# Designing a minibinder against a Collinsella HEPN domain protein

The binder covered a largely hydrophobic surface of the pEK499-p136 HEPN domain-containing protein from Collinsella, formed by the N-terminal helices together with a later helix and strand. All structures here were modelled, and every statement about binding is a prediction drawn from those models rather than a measurement.

Target sequence: MRLFSELAERNLFSTYAAALDWILSDHKFSVNLWDNKNKVQAFTKAFHRMEGVSQGRVHYEPKRGTTFPRLGEYRQHNKLFTFYIARGNSEARDLIRHIRNGIAHGHIHVHELDGELIVELLDFGKESNQPDRQTAYMVFPLRFLNDIFELYHQKEQQWVRNVNRK

Starting binder: MEEMKRELEEVKRRASSKNAKNFSKEEKEELFDEFIEIVKKYFGKSKNLKKDLDSLRRLIKKFIKKFGSGLDILISLLNFFLQFI

Predicted starting complex, target first:
Amino acid sequence: MRLFSELAERNLFSTYAAALDWILSDHKFSVNLWDNKNKVQAFTKAFHRMEGVSQGRVHYEPKRGTTFPRLGEYRQHNKLFTFYIARGNSEARDLIRHIRNGIAHGHIHVHELDGELIVELLDFGKESNQPDRQTAYMVFPLRFLNDIFELYHQKEQQWVRNVNRK
Amino acid sequence: MEEMKRELEEVKRRASSKNAKNFSKEEKEELFDEFIEIVKKYFGKSKNLKKDLDSLRRLIKKFIKKFGSGLDILISLLNFFLQFI
């Protein structure tokens, strides 16, 4: 049974590699680069202008009693850019945190839809022994992970260069 | 493909066992190496895919050394491949 082109298989492994590289370097981002409201706001503006996101649906933190979508419910949505997240500090930081955590904890599920790989990504709370306490549900094309990692990397390099020039 | 499926299922069984939580960092790295070698064995004629798998191997080893985890990522990759074989 032939399910993927070589290109689709390459995108899977290269995207996982990029995600791990990002996680390995991210400790400086969460401590040093996100400590400034202007940096957070600039990233958030750039994120909202990304192709797909500007046309997508973003849902922040369900109200009490509202449930996050469950694994497999992406079939009920015709748009791939769907983000339900528990918001803590800021929109961009919280989304990045949930993506990072979901990947690192193996809550990433890749599907094929119309010849394209899509990501269904979940996150859960750390303070509980109840694995059903979900904190995020996200659906997007696999290629979007590369786009967000590239945006993150560009902003990180920009902040490092500015610090070094001062 | 039946042979690849059997090999991947054996790696998944070992990675999902209760004893896997007690694996050393080196044992986790060995399981991931087995996964990578299986994928190379059956799909390794592509020069670009081989390069991507080598990059993934290096990064996952760094991840395991730094955080002491990584089996969940391996299981996610295994589940993905097994649904298509």
């Amino acid at each position: 049974m032939r399910l993927f082109s070589e290109l689709a298989e390459r995108n899977l492994f290269s995207t996982y590699a990029a995600a791990l590289d990002w996680i390995l370097s991210d400790h400086k981002f969460s401590v040093n680069l996100w400590d400034n409201k202007n940096k957070v706001q600039a990233f958030t503006k750039a994120f909202h202008r990304m192709e797909g996101v500007s046309q997508g649906r973003v849902h922040y933190e369900p109200k009490r009693g509202t449930t996050f979508p469950r694994l497999g419910e992406y079939r009920q949505h015709n748009k791939l850019f769907t983000f339900y997240i528990a918001r803590g500090n800021s929109e961009a930081r919280d989304l990045i945190r949930h993506i990072r955590n979901g990947i690192a904890h193996g809550h990433i599920h890749v599907h094929e839809l119309d010849g394209e790989l899509i990501v269904e990504l979940l996150d859960f709370g750390k303070e509980s022994n109840q694995p059903d306490r979900q904190t995020a549900y996200m659906v997007f094309p696999l290629r979007f992970l590369n786009d967000i990692f590239e945006l993150y990397h560009q902003k990180e390099q920009q902040w490092v260069r500015n610090v070094n020039r001062k | 493909m039946e042979e690849m499926k059997r090999e991947l299922e054996e790696v998944k069984r070992r990675a999902s066992s209760k004893n896997a939580k007690n694996f050393s960092k080196e044992e986790k790295e060995e399981l991931f190496d087995e996964f990578i070698e299986i994928v190379k064995k059956y799909f390794g004629k592509s020069k670009n895919l081989k390069k991507d798998l080598d990059s993934l191997r290096r990064l996952i080893k760094k991840f395991i050394k730094k955080f002491g985890s990584g089996l969940d990522i391996l299981i996610s990759l295994l589940n993905f491949f097994l649904q298509f074989i």

Binder helix 4 ran along target F13, Y16, A17, L20 and L24, while helix 5 reached from target Y16 to the strand spanning I108 to E112. Each variant was made by swapping residues in the best design so far.

## 1. L59F/I73V

L59F/I73V was predicted to impair binding severely. Binder L59 had rested against target A17, L20 and D21, and I73 against target Y16 and A104. The variant could not be placed reliably, so crowding by the phenylalanine and lost reach with valine remained only possibilities.

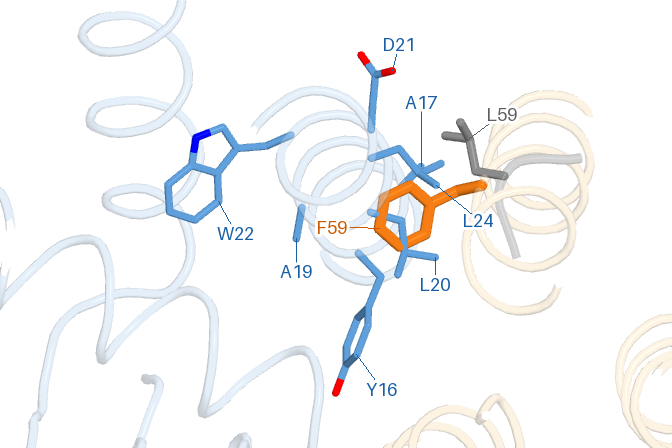
L59F laid onto the earlier pose near target A17, L20 and D21, with the old side chain gray, the new one orange and target residues blue. The close-ups each come from a single predicted structure, whose polar contacts are dashed; the discussion ignores those that don't recur across predictions.

## 2. F81M/F84M

F81M/F84M brought a large predicted improvement in binding, and both helix 5 swaps were kept. M81 only grazed target F13, where the ring had packed, but binder L77 now met that residue. M84 retained target L3 and exchanged target E112 for F4. Flexible methionines may have fitted this nonpolar patch more easily than rigid rings, though neither swap was tested alone.

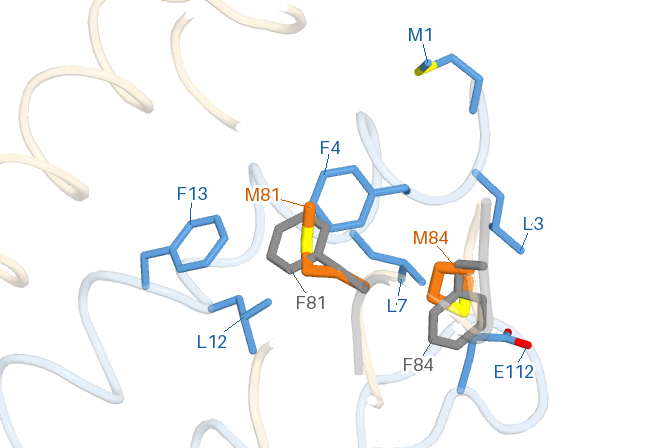
F81M and F84M with target L3, F4, F13 and E112.

## 3. D52W/K66M

With D52W/K66M, predicted binding was badly impaired, and no dependable pose emerged. On helix 4, D52 had lain against target F13 and S14, while K66 had touched target L24 and hydrogen-bonded to its backbone. Tryptophan may have been too bulky, and a methionine side chain cannot donate that bond.

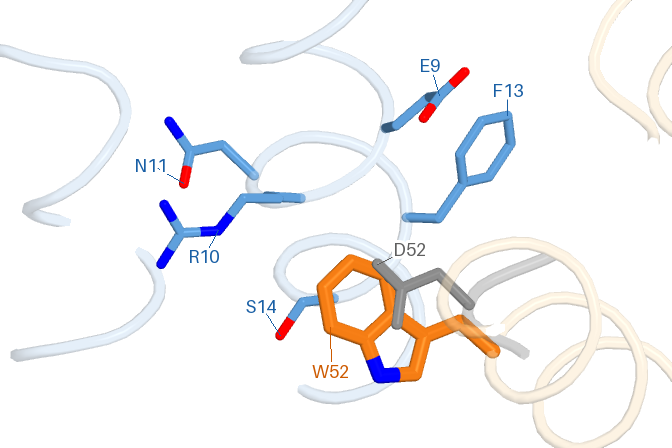
D52W near target N11, F13 and S14.

## 4. I60M

The single swap I60M was predicted to improve binding and was carried forward. This helix 4 position contacted target L20 both before and after. Elsewhere, binder V39 picked up target F4, S76 packed against target I108, and F80 reached target L7. A longer, unbranched side chain probably let the helices settle more closely onto the surface.

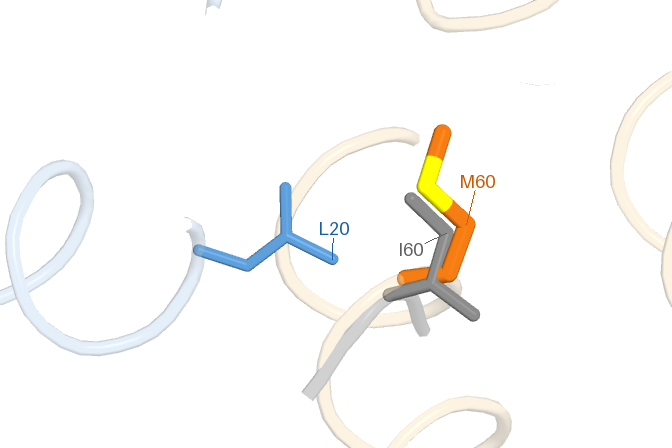
I60M beside target L20.

## 5. N48K/S76N

N48K/S76N improved predicted binding, and the pair joined the best design so far. N48, on helix 4, had made no lasting contact, whereas lysine lay along target A8 and E9 and hydrogen-bonded to target N11. Its positive charge may also have suited the glutamate.

On helix 5, S76 had hydrogen-bonded to target Y16 and the I108 backbone. Asparagine instead bonded to the backbone of target G106 and leaned on H109. Either swap could have supplied the gain.

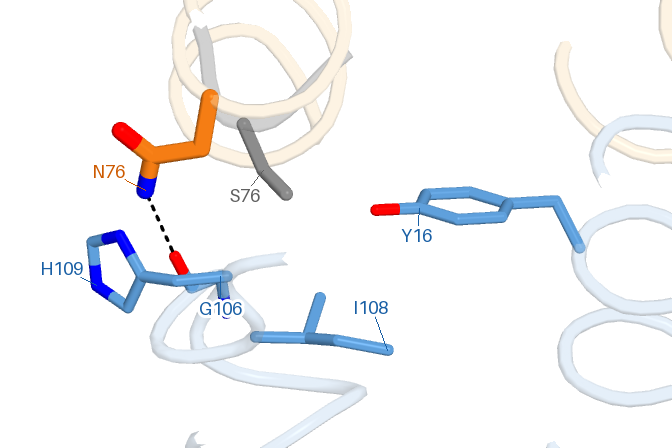
S76N among target Y16, G106, I108 and H109.

## 6. L53R/L77Q

L53R/L77Q was expected to impair binding heavily. Binder L53 had covered target F13, and L77 had sat against target L12 and Y16. No trustworthy pose was found, plausibly because charged and polar groups are costly to bury against such hydrophobic side chains.

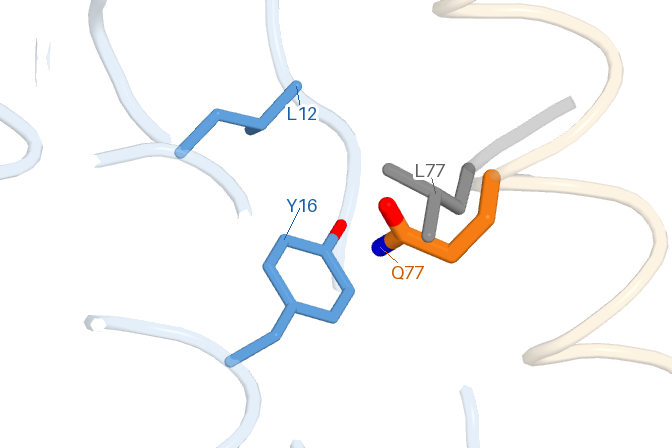
L77Q superimposed on the earlier pose, next to target L12 and Y16.

## 7. L8A/M84D

Predicted binding fell steeply with L8A/M84D. Shortening L8 on helix 1 removed its contact with target F4. D84 kept methionine's contact with target R2 and added packing and backbone hydrogen bonds at target L3 and F4. Those bonds apparently could not offset the lost hydrophobic cover, or the cost of stripping water from a carboxylate.

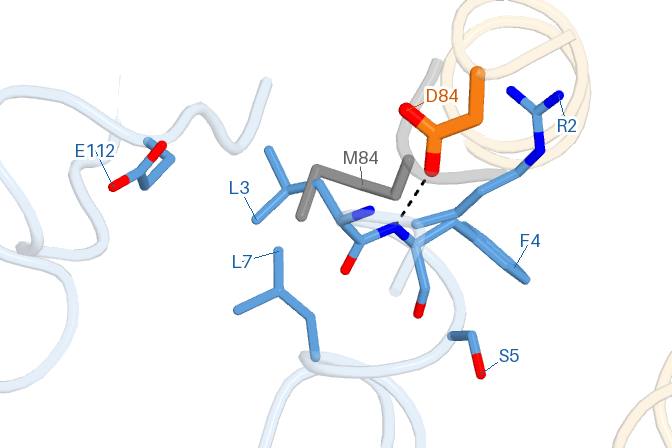
M84D with target R2, L3 and F4.

## 8. K48N/S55I

K48N/S55I was predicted to impair binding greatly. Restoring asparagine gave up the contacts with target A8, E9 and N11, while position 55, also on helix 4, only brushed target A17 with either side chain. This suggested that the lysine mattered, although S55I could have shared the blame.

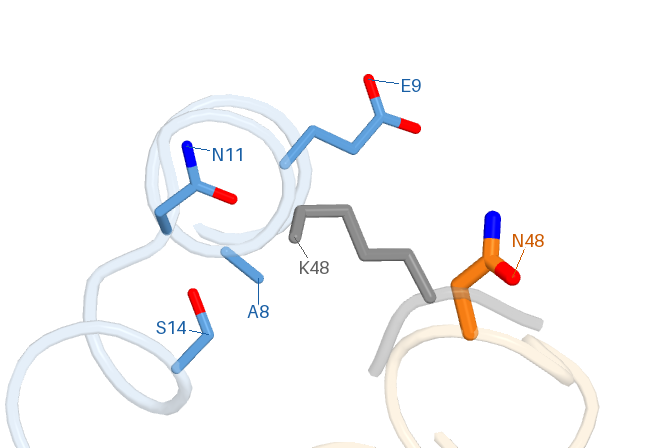
K48N near target A8, E9 and N11.

## 9. L49I/I73V

A large predicted impairment followed L49I/I73V. Binder L49 had nestled among target F4, S5, A8 and F13, but isoleucine held only F4 and A8. V73 still met target Y16. Branching close to the backbone may have been a poor fit at position 49, though the smaller valine could also have contributed.

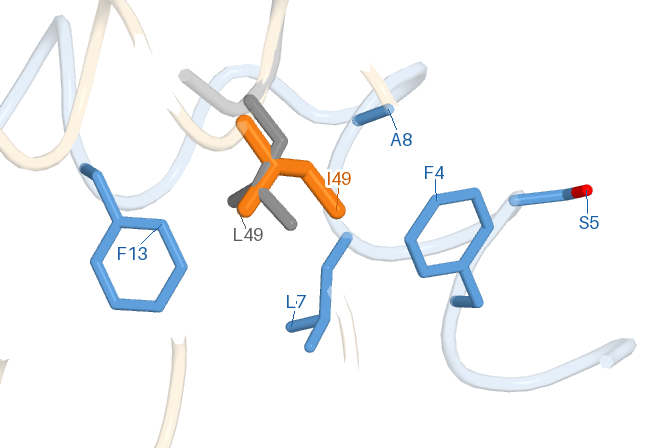
L49I among target F4, S5, A8 and F13.

## 10. D52N/L59A

D52N/L59A strongly impaired modelled binding. N52 stayed on target S14 but let go of F13, and A59 kept target A17 and L20 without reaching D21. Thinner packing along helix 4 was a likely cause, with the lost negative charge another candidate.

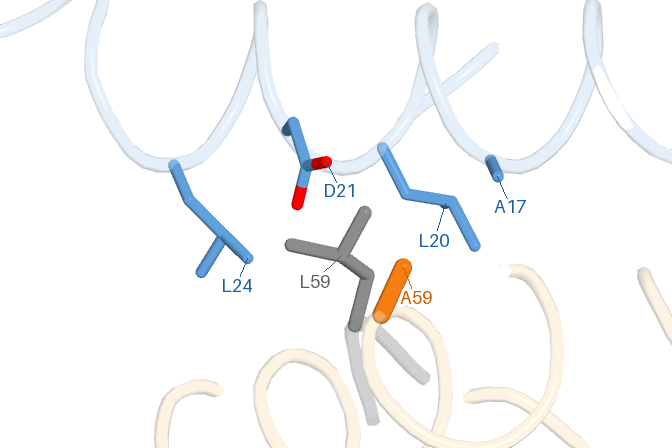
L59A facing target A17, L20 and D21.

## 11. F63N/D72S

For F63N/D72S, the prediction was much weaker binding, with no well-defined complex. The F63 ring on helix 4 had bridged target L20 and A104, and D72 on helix 5 had touched target G106. A small polar amide probably could not replace that hydrophobic bridge, but its effect was not separated from the serine's.

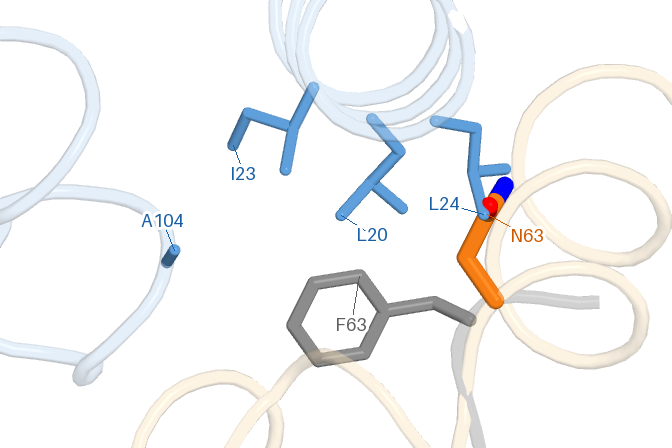
F63N placed on the earlier pose, with target L20, I23, L24 and A104.

## 12. L8W/D52L

L8W/D52L was predicted to impair binding sharply. Binder W8 made no stable contact, and binder M4 also came away from target F4. L52 still touched target F13 and S14. Both alanine and tryptophan had now lost the contact at position 8, hinting that leucine's size suited it, though removing the charge at 52 might have mattered as much.

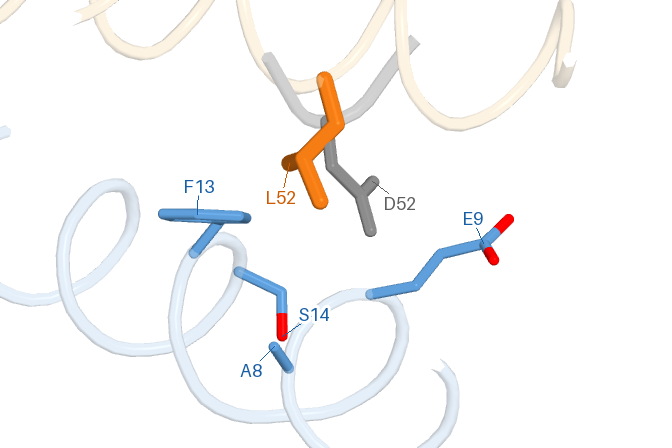
D52L beside target F13 and S14.

## 13. L77A/F80M

Computed binding suffered badly with L77A/F80M. A77 lost target L12 and scarcely reached Y16. Binder F80 had spanned target L7, L12, V110, H111 and L117, of which methionine retained only L12 and V110. Together the swaps probably left the space between helix 5 and the target underfilled.

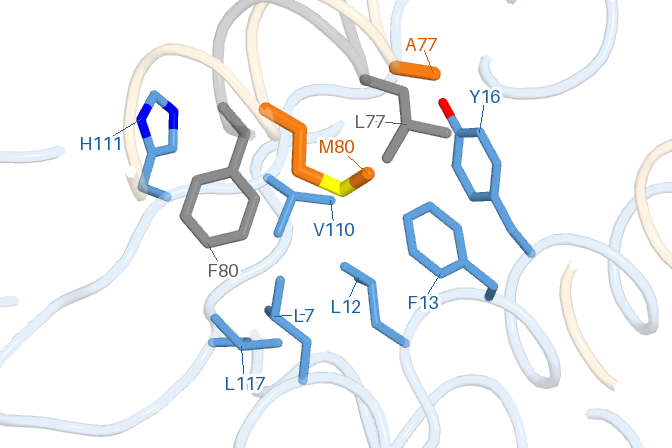
L77A and F80M with target L7, L12, Y16, V110 and L117.

## 14. L53V/N76R

L53V/N76R produced a major predicted impairment. V53 still contacted target F13, and R76 preserved both the hydrogen bond to the target G106 backbone and the packing against H109, so the local contacts did not explain the result. Farther away, binder L8, K48 and L49 lost target F4, E9 and S5, respectively, perhaps reflecting a shifted pose.

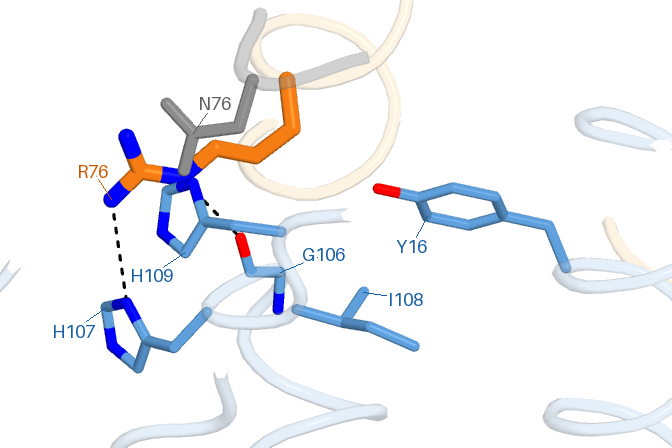
N76R near target G106, H107 and H109.

## 15. M60V

On its own, M60V was predicted to impair binding severely. Valine still touched target L20, but binder L8, F43 and L49 lost target F4, L3 and S5, respectively, while some new contacts formed elsewhere. Methionine had now outperformed both isoleucine and valine, suggesting that reach and flexibility here helped seat the whole binder.

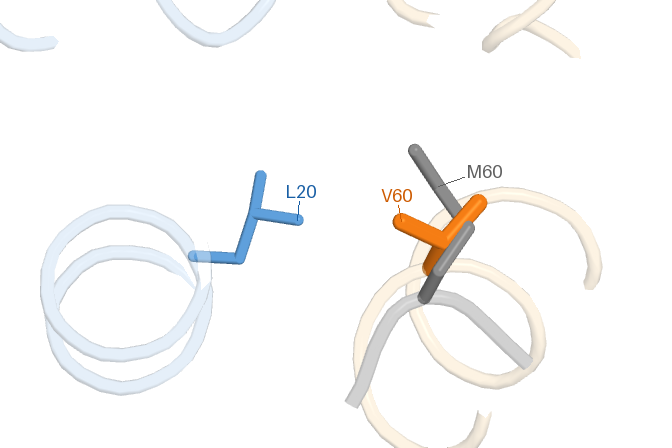
M60V next to target L20.

## 16. M4F/D72K

M4F/D72K left predicted binding essentially unchanged and was not kept. The new phenylalanine on helix 1 met target F4 as methionine had, and K72 kept target G106 while adding H107. These positions seemed tolerant, even of a charge reversal at 72, unless opposing effects cancelled.

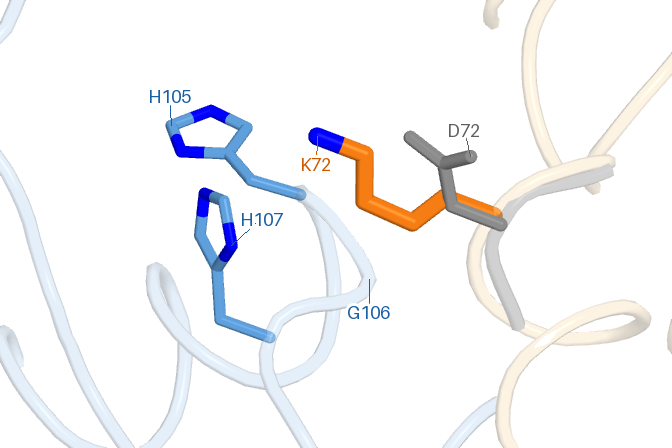
D72K alongside target H105, G106 and H107.

## What this target wants from a binder

The best design overall was variant 5, carrying N48K/I60M/S76N/F81M/F84M. Its interface was modelled with confidence, and it was predicted to bind far better than the start.

Final binder: MEEMKRELEEVKRRASSKNAKNFSKEEKEELFDEFIEIVKKYFGKSKKLKKDLDSLRRLMKKFIKKFGSGLDILINLLNFMLQMI

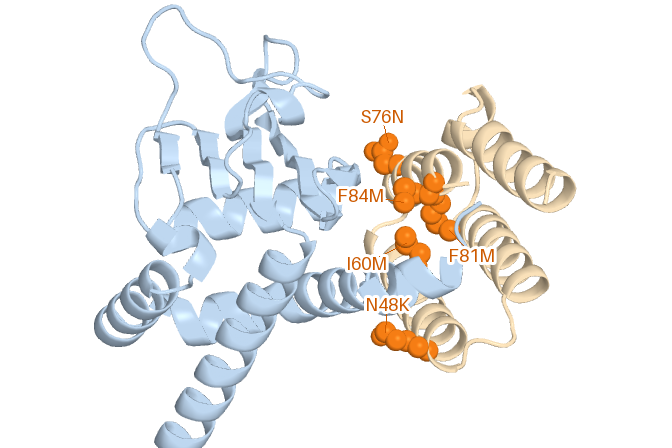
The final complex, with the target pale blue, the binder pale orange and side chains that differ from the start as orange spheres.

The predictions favored a well-filled hydrophobic core: binder leucines at 49, 53, 56, 59 and 77 over target F13, Y16, A17 and L20, with binder F63 bridging to target A104 and F80 reaching the strand around target V110. Methionine at 60, against target L20, was the only preference isolated by single swaps. Methionines at 81 and 84 were favored as a pair near the target's N terminus, where binder L8 also covered target F4.

Around that core, the models preferred polar side chains with nearby partners: K48 at target E9 and N11, N76 at the target G106 backbone, and possibly D52 at target F13 and S14. They disfavored variants that shrank core residues, made them polar or charged, put β-branched side chains at 49, 53 or 60, or added large aromatics at 8, 52 or 59. Most of those warnings came from paired swaps, so they were firmer for the combinations than for any one position.